Scientist: The surface this binder covers is mostly β-strand, with hydrophobic side chains lying among polar and charged ones. It belongs to a DUF4440 domain-containing protein from Acinetobacter, and the binder is a helical minibinder of 70 residues.

The target sequence is: MEDILIKKLEDERFKSIVERRYEDFAKLVHPEMTYTHTSGITDSKQSYLDKLFDGFYDYKWIEHPISKIQIIGDIALVFGEMHCEVLAGNIQKILKNKSLAIWRKENNEWLFYAYQPTPLP

The starting binder is: MSEEELLSEEEDYYQAMLDAAYNIFKILKSLKKKNNAGVSDQDLVDLFKNFASDEDEFWEKVLKRYAEFN

Here is the predicted structure of the unmutated complex.
Amino acid sequence: MEDILIKKLEDERFKSIVERRYEDFAKLVHPEMTYTHTSGITDSKQSYLDKLFDGFYDYKWIEHPISKIQIIGDIALVFGEMHCEVLAGNIQKILKNKSLAIWRKENNEWLFYAYQPTPLP
Amino acid sequence: MSEEELLSEEEDYYQAMLDAAYNIFKILKSLKKKNNAGVSDQDLVDLFKNFASDEDEFWEKVLKRYAEFN
């Protein structure tokens, strides 16, 4: 069932980042990915990967509860939250956000396509 | 003290939610066109009401911004 597959891909996306397996993470990522941060800065696939490999982004732990998965054709929407501790340029941040992750199926393969946080109250 | 100094966390929060909702709407509109899905703008709004805001004025601002710049 594709909901189960999307959940597994979400688990692996976050696990690969926290375990610093960035080549494994890169294999999950769509070439046109956009990653928007709570600061409003948007990374491309390459700029996000560069910052992970350089250690500029260093995720210490991530919790990512999923509230809903909606699949519409070749698009999967993952509604949830992202709670994490991250160093960004040696600045520690504890983040708690609602999140939308978007996956796109191309050539029968689901690839991570976009991340958009929304603030929690 | 200037009026800018009187800006509240609540106004910054509201603007951040508008920006997020607008970005989500842009991404989904682009993807729906590529996937040839017959989903209206209101269907997208309804999908995200519980995620961001259920206020009509909020979504009027999102849709107006989309129409103006896209």

How do we compare its variants?

Colleague: Each step makes one mutation in the parent, meaning the best design so far. The structures and binding changes are all computational predictions, not experimental observations.

Scientist: Start in the binder's first helix, and summarise what A20Q does to binding.

Colleague: Predicted binding is reduced, so the parent stays. The binder's Ala20 rests against the target's Gln116 and Thr118, and with glutamine there is no reliable model of the complex. The space probably suits a methyl group better than a long polar side chain.

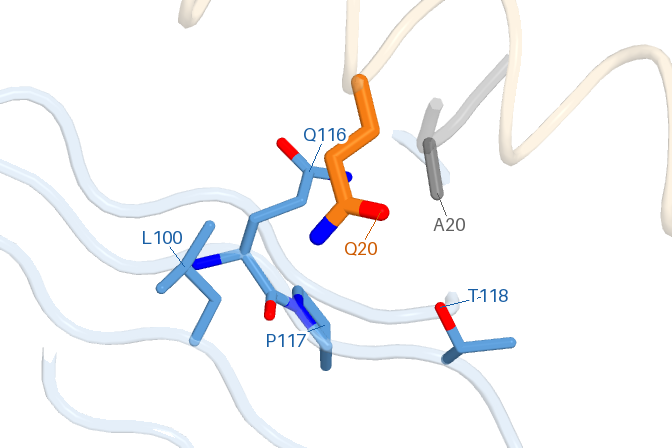
A20Q is shown with the old side chain in gray, the new one in orange, and the target's Leu100, Gln116, Pro117 and Thr118 in blue. The close-ups each come from a single predicted structure, whose polar contacts are dashed; the text goes by what most predictions agree on, which may be fewer bonds.

Scientist: How does N23Q affect the thermodynamic favourability of binding?

Colleague: It is predicted to go down, and asparagine is kept. The binder's Asn23, about a turn further along, hydrogen-bonds to the target's Gln116. Glutamine offers the same amide on a longer, more flexible arm, which may fit less well, though the variant's placement is too uncertain to tell.

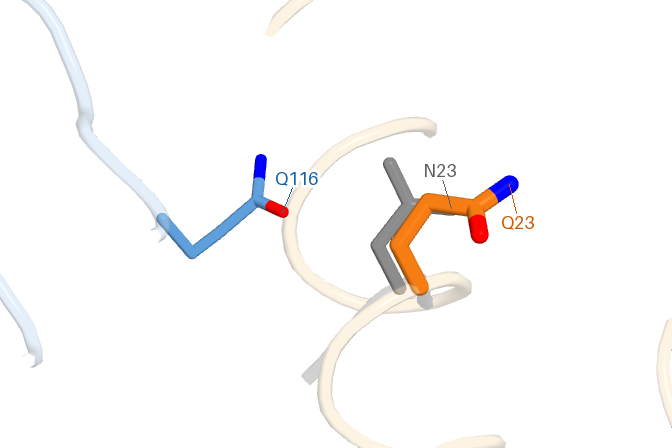
N23Q is shown beside the target's Gln116.

Scientist: Is F51V, in the second helix, a gain-of-affinity mutation?

Colleague: No, it lowers predicted affinity and is set aside. The binder's Phe51 lies against the target's Phe79, Lys98, Ser99, Leu100 and Thr118, with a backbone hydrogen bond to Lys98. The valine variant settles into no dependable arrangement. A short, branched side chain presumably cannot span the patch that the ring covers.

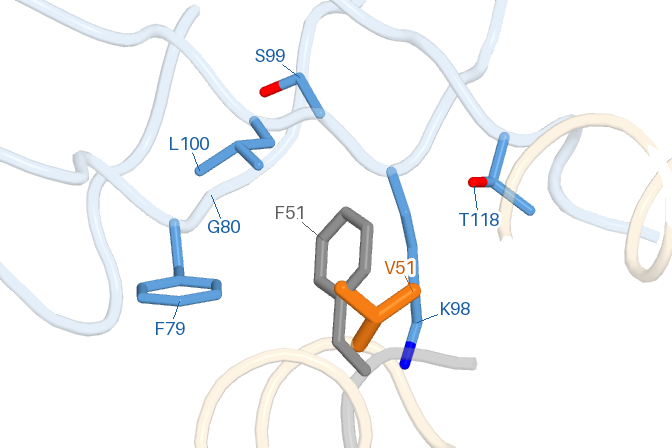
F51V is shown among the target's Phe79, Lys98, Ser99, Leu100 and Thr118.

Scientist: What is the binding consequence of Y13I?

Colleague: Predicted binding is about the same, so the parent stands. Tyr13, in the binder's first helix, touches the target's Pro119, Leu120 and Pro121 and hydrogen-bonds to the Pro119 backbone. Isoleucine keeps only the packing against Pro119, which suggests that the other contacts add little.

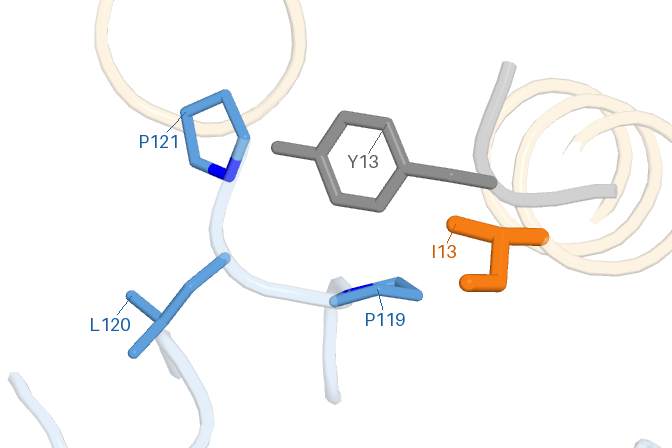
Y13I is shown with the target's Pro119, Leu120 and Pro121.

Scientist: What happens to the favourability of binding with K32A?

Colleague: It goes up in the prediction, and this variant becomes the parent. Neither lysine nor alanine at this first-helix position makes lasting contact with the target. The binder's Lys34 gains a hydrogen bond to the target's Tyr113, but that need not be the cause. Removing a positive charge from a lysine-rich stretch may help, though the contacts leave the reason open.

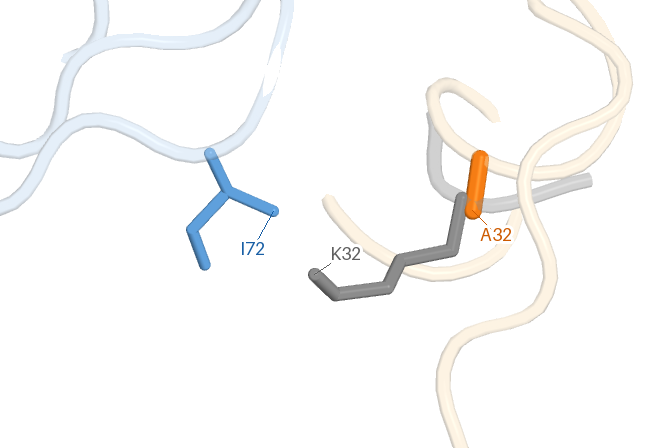
K32A is shown with the target's Ile72.

Scientist: Does N50W raise affinity?

Colleague: No, computed affinity falls, and the mutation is dropped. Asn50, in the binder's second helix, only grazes the target's Lys98. Tryptophan lies against the target's Ser67 and Phe79 and makes a backbone hydrogen bond to Lys98. Those added contacts do not explain the loss, although accommodating so large a ring may carry a cost.

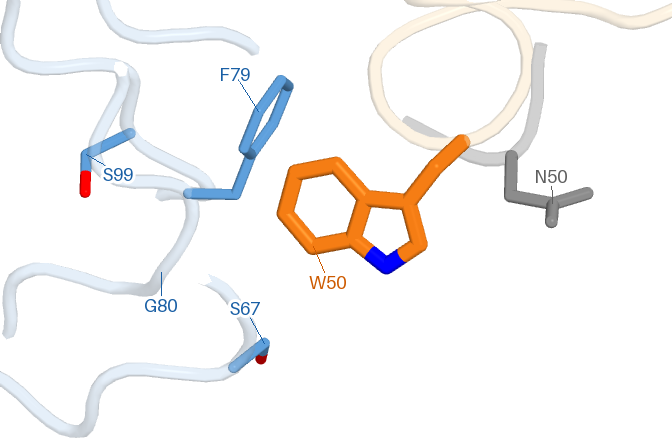
N50W is shown near the target's Ser67, Phe79, Gly80 and Ser99.

Scientist: Summarise the effect of L31Y on binding.

Colleague: Predicted binding is greatly reduced, so leucine stays. Leu31, in the binder's first helix, nestles against the target's Ile75, Arg104 and Tyr113. The tyrosine variant cannot be placed with confidence. A likely reading is that this site takes a compact aliphatic group more readily than a long, rigid ring tipped with a hydroxyl.

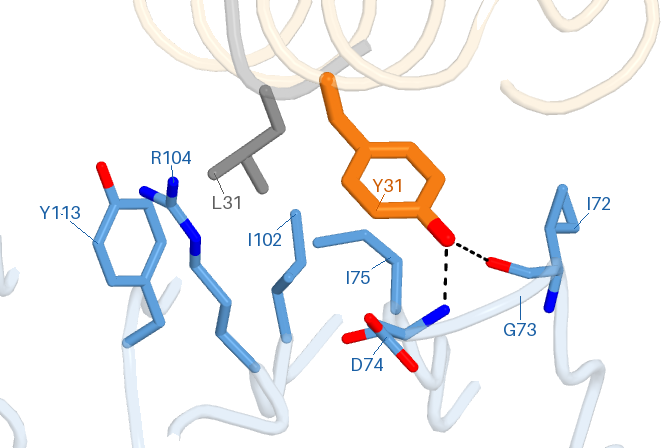
L31Y is shown with target residues including Ile75, Ile102, Arg104 and Tyr113.

Scientist: How is the favourability of binding affected by A32Y?

Colleague: It is essentially unaffected in the model, and the parent keeps Ala32. Tyrosine reaches the target's Ile72 and Ile75, which alanine does not, while the bond from the binder's Lys34 to the target's Tyr113 disappears. These changes may offset each other, or what matters here may simply be the absence of lysine.

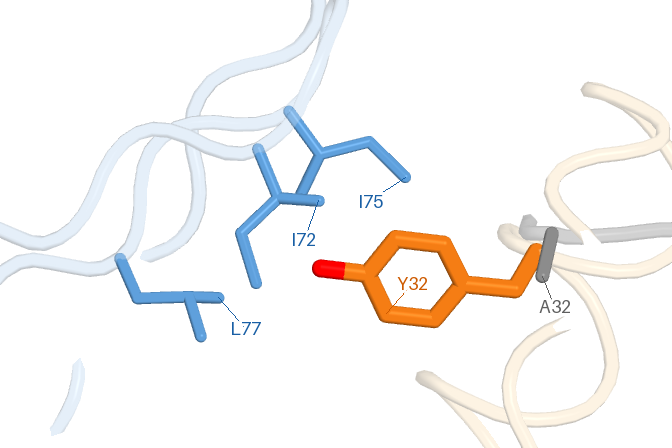
A32Y is shown beside the target's Ile72, Ile75 and Leu77.

Scientist: Is F51M a gain-of-affinity mutation?

Colleague: No, predicted affinity drops, and the binder retains Phe51. Of the broad patch under the ring, methionine holds only the target's Phe79. The binder also shifts: its Lys34 loses a salt bridge to the target's Glu32 and the hydrogen bond to Tyr113, and its Leu47 leaves the target's Leu77. Taken with valine, this suggests that the site needs a broad ring as well as hydrophobicity.

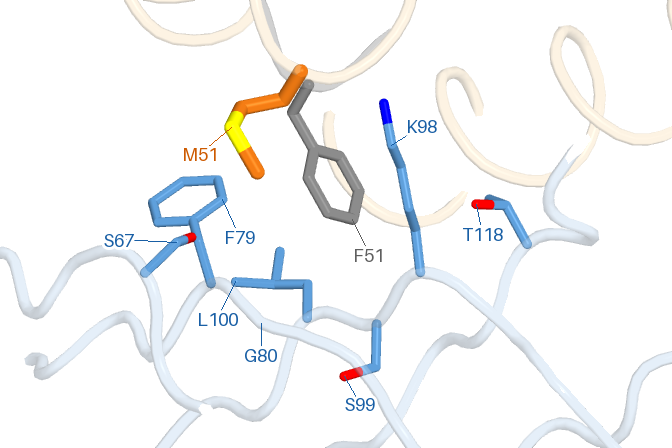
F51M is shown with target residues including Phe79, Lys98, Leu100 and Thr118.

Scientist: What does N23L mean for binding?

Colleague: Much weaker predicted binding, so the parent is unchanged. Leucine is close in size to the binder's Asn23, but its side chain cannot hydrogen-bond to the target's Gln116, and no trustworthy bound structure emerges. Setting a purely nonpolar group against this polar spot is plausibly costly.

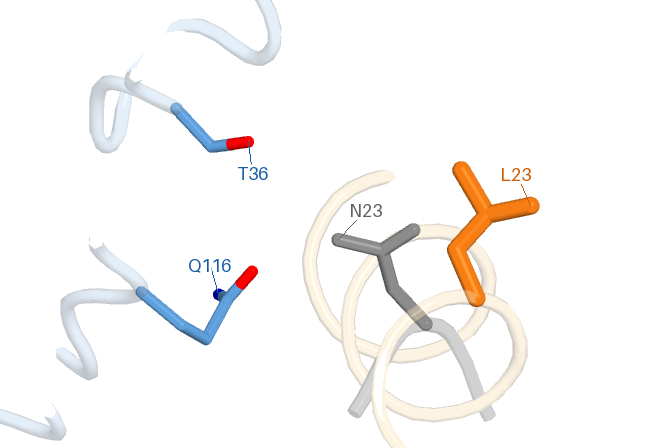
N23L is shown with the target's Thr36 and Gln116.

Scientist: How does the thermodynamic favourability respond to N35V?

Colleague: It is predicted to rise sharply, making this the new parent. Asn35, late in the binder's first helix, only brushes the target's Asp74, Ile75 and Arg104, whereas valine packs against them. It probably suits Ile75 and the hydrocarbon portions of the charged side chains better than an amide does. The gain comes even though the binder's Leu47 loses contact with the target's Leu77, and its Phe51 loses the backbone hydrogen bond to Lys98.

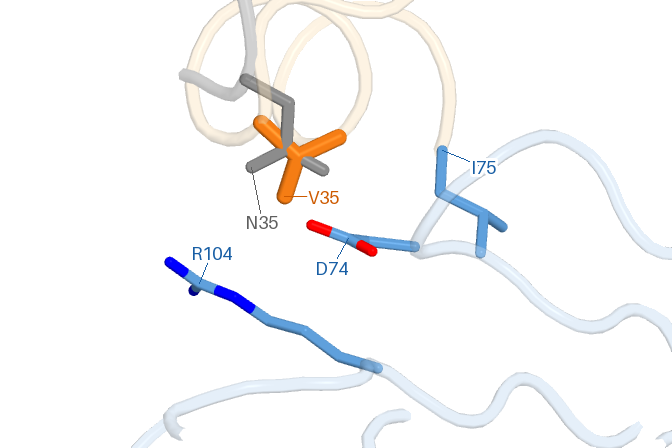
N35V is shown against the target's Asp74, Ile75 and Arg104.

Scientist: Does F48L bring a gain in affinity?

Colleague: Yes, predicted affinity improves, and the mutation is carried forward. Phe48, in the binder's second helix, sits on the target's Phe79 and Leu100, while leucine hardly reaches Leu100. Elsewhere, the binder's Ile24, Leu28 and Leu47 gain contact with the target's Ile102, Ile75 and Ile72, respectively. Its Met17, Ala20 and Ile27 lose contact with the target's Pro119, Thr118 and Ala114. The smaller side chain may let the helices settle toward the target's isoleucines.

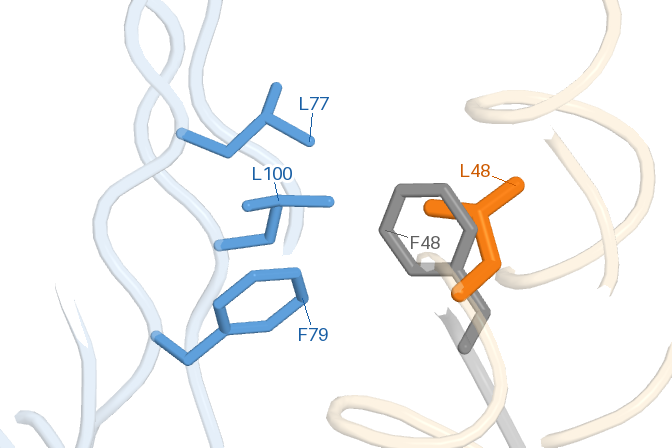
F48L is shown with the target's Leu77, Phe79 and Leu100.

Scientist: Summarise the binding consequence of N23H.

Colleague: Binding is predicted to be roughly unaltered, and asparagine stays. In this parent, the binder's Asn23 hydrogen-bonds to the target's Thr36 and Gln116. Histidine merely skims Gln116, and the binder's Phe51 loses its packing on the target's Lys98. Those hydrogen bonds therefore seem dispensable here. Considering glutamine and leucine in earlier parents, a polar side chain without a long flexible arm may be what counts.

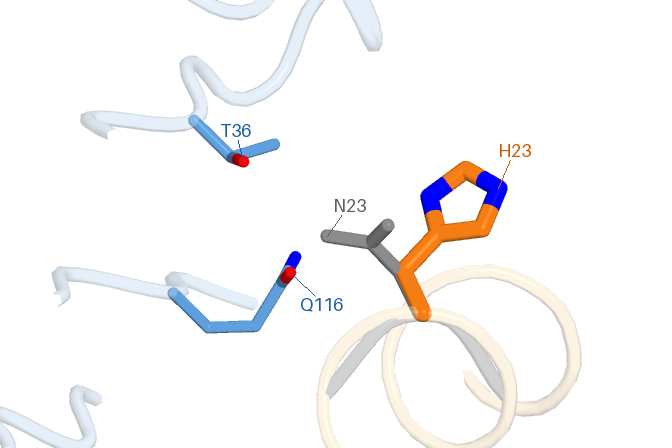
N23H is shown beside the target's Thr36 and Gln116.

Scientist: What does L47A do to the favourability of binding?

Colleague: It hardly moves in the prediction, so the parent holds. Leu47, in the binder's second helix, rests on the target's Gln70, Ile72 and Leu77, while alanine makes only glancing contact with Gln70, Leu77 and Phe79. The binder's Val35 and Asn50 pick up the target's Arg104 and Lys68, and its Ala16 lets go of Pro119. Such small adjustments may compensate for the missing side chain.

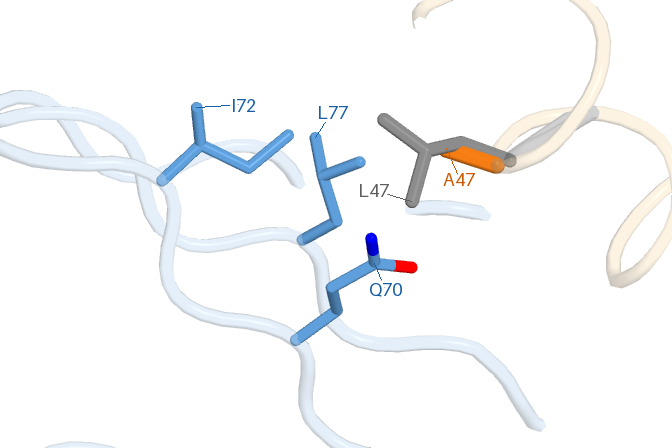
L47A is shown with the target's Gln70, Ile72 and Leu77.

Scientist: On the current parent, is L31Y a gain-of-affinity mutation?

Colleague: No, computed affinity falls steeply, and leucine is again retained. In this step tyrosine can be placed: it keeps leucine's contacts with the target's Ile75 and Arg104 but loses Tyr113. The binder's Leu28 also comes off the target's Ile75 and Leu77, and its Lys34 no longer bonds to Tyr113. The larger ring appears to disrupt the packing around it.

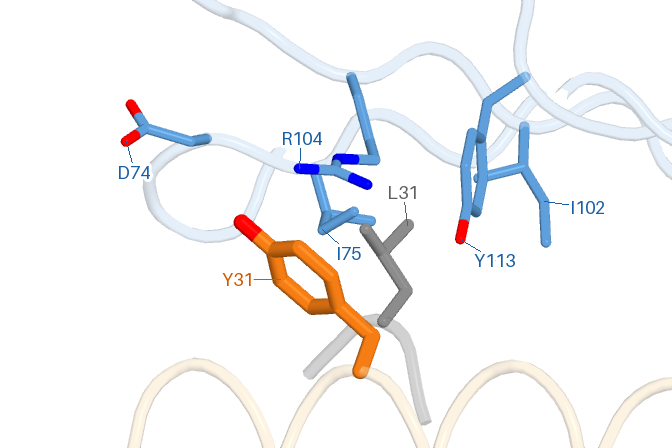
L31Y is shown among the target's Asp74, Ile75, Ile102, Arg104 and Tyr113.

Scientist: What is the consequence of L47V for binding?

Colleague: Little change is predicted, and the binder keeps Leu47. Valine still meets the target's Gln70 and Leu77 and trades Ile72 for Phe79, while the binder's Phe51 stops packing against the target's Lys98. Together with alanine, this suggests a position that tolerates aliphatic side chains of several sizes.

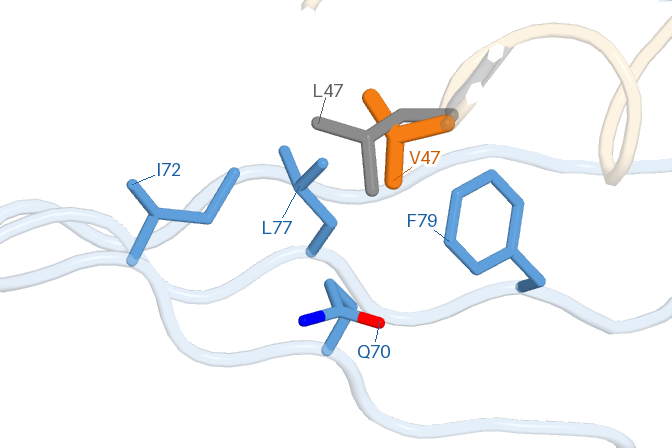
L47V is shown near the target's Gln70, Ile72, Leu77 and Phe79.

Scientist: How is the thermodynamic favourability affected by N50E?

Colleague: It is computed to stay about level, so the mutation is not adopted. The binder's Asn50 now leans on the target's Phe79. Glutamate keeps that contact and adds a hydrogen bond to the target's Ser67, packing against Lys68 and a backbone hydrogen bond to Lys98. The binder's Tyr13 gains the target's Leu120, while its Phe51 loses packing on Lys98. The cost of stripping water from a carboxylate may cancel the new interactions.

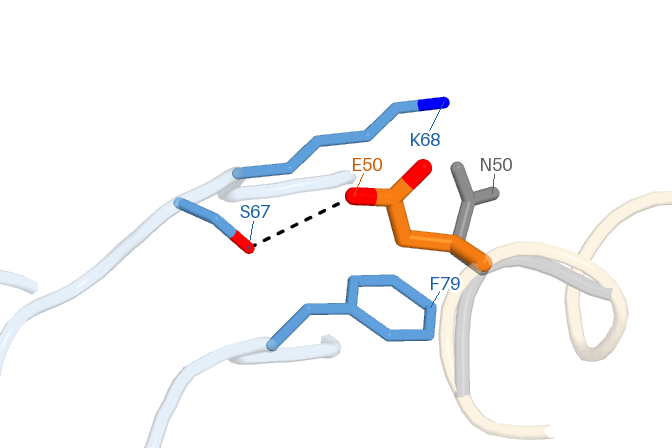
N50E is shown with the target's Ser67, Lys68 and Phe79.

Scientist: Does Y13F increase affinity?

Colleague: No, predicted affinity is essentially unchanged, and tyrosine stays. In this parent, the binder's Tyr13 lies on the target's Pro119 and Pro121 without a hydrogen bond. Phenylalanine keeps both and adds Leu120. The binder's Ala20 regains the target's Thr118, and its Phe51 gives up packing on Lys98. As with isoleucine, the hydroxyl does not seem to be missed.

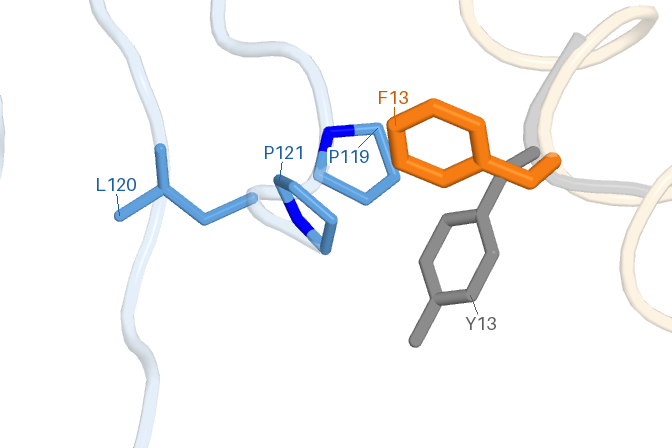
Y13F is shown beside the target's Pro119, Leu120 and Pro121.

Scientist: Which design comes out best overall?

Colleague: The one carrying K32A+N35V+F48L. Its predicted binding is far better than that of the starting binder, and its interface is modelled with confidence.

Its sequence is: MSEEELLSEEEDYYQAMLDAAYNIFKILKSLAKKVNAGVSDQDLVDLLKNFASDEDEFWEKVLKRYAEFN

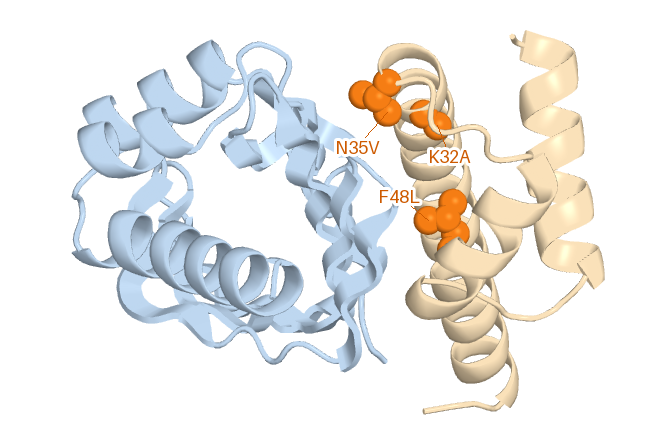
The whole final complex is shown with the target in pale blue, the binder in pale orange, and the side chains changed by K32A+N35V+F48L as orange spheres.

Scientist: So what does this target want from a binder?

Colleague: The predictions favour hydrophobic side chains of well-matched size across its strands. Binder position 51 prefers phenylalanine, spanning the target's Phe79, Leu100 and Thr118. Around the target's Ile75, compact aliphatic groups do well, with leucine at binder position 31 and valine at 35. The binder's Ile24 and Leu28 pack between these sites, though neither is varied. Beside the target's Gln116, the predictions favour a small residue at binder position 20 and a polar one, asparagine or histidine, at 23.

Elsewhere on the binder, leucine is preferred to phenylalanine at 48, and alanine to lysine at 32, even though neither replacement makes much direct contact. Positions 13 and 47 accept several hydrophobic side chains, and 50 accepts asparagine or glutamate.

The binder choices to avoid, according to the predictions, are above all tyrosine at 31 and leucine at 23, followed by glutamine at 20 or 23, valine or methionine at 51, and tryptophan at 50. On this surface, how well a side chain fits appears to matter more than how much of the target it touches.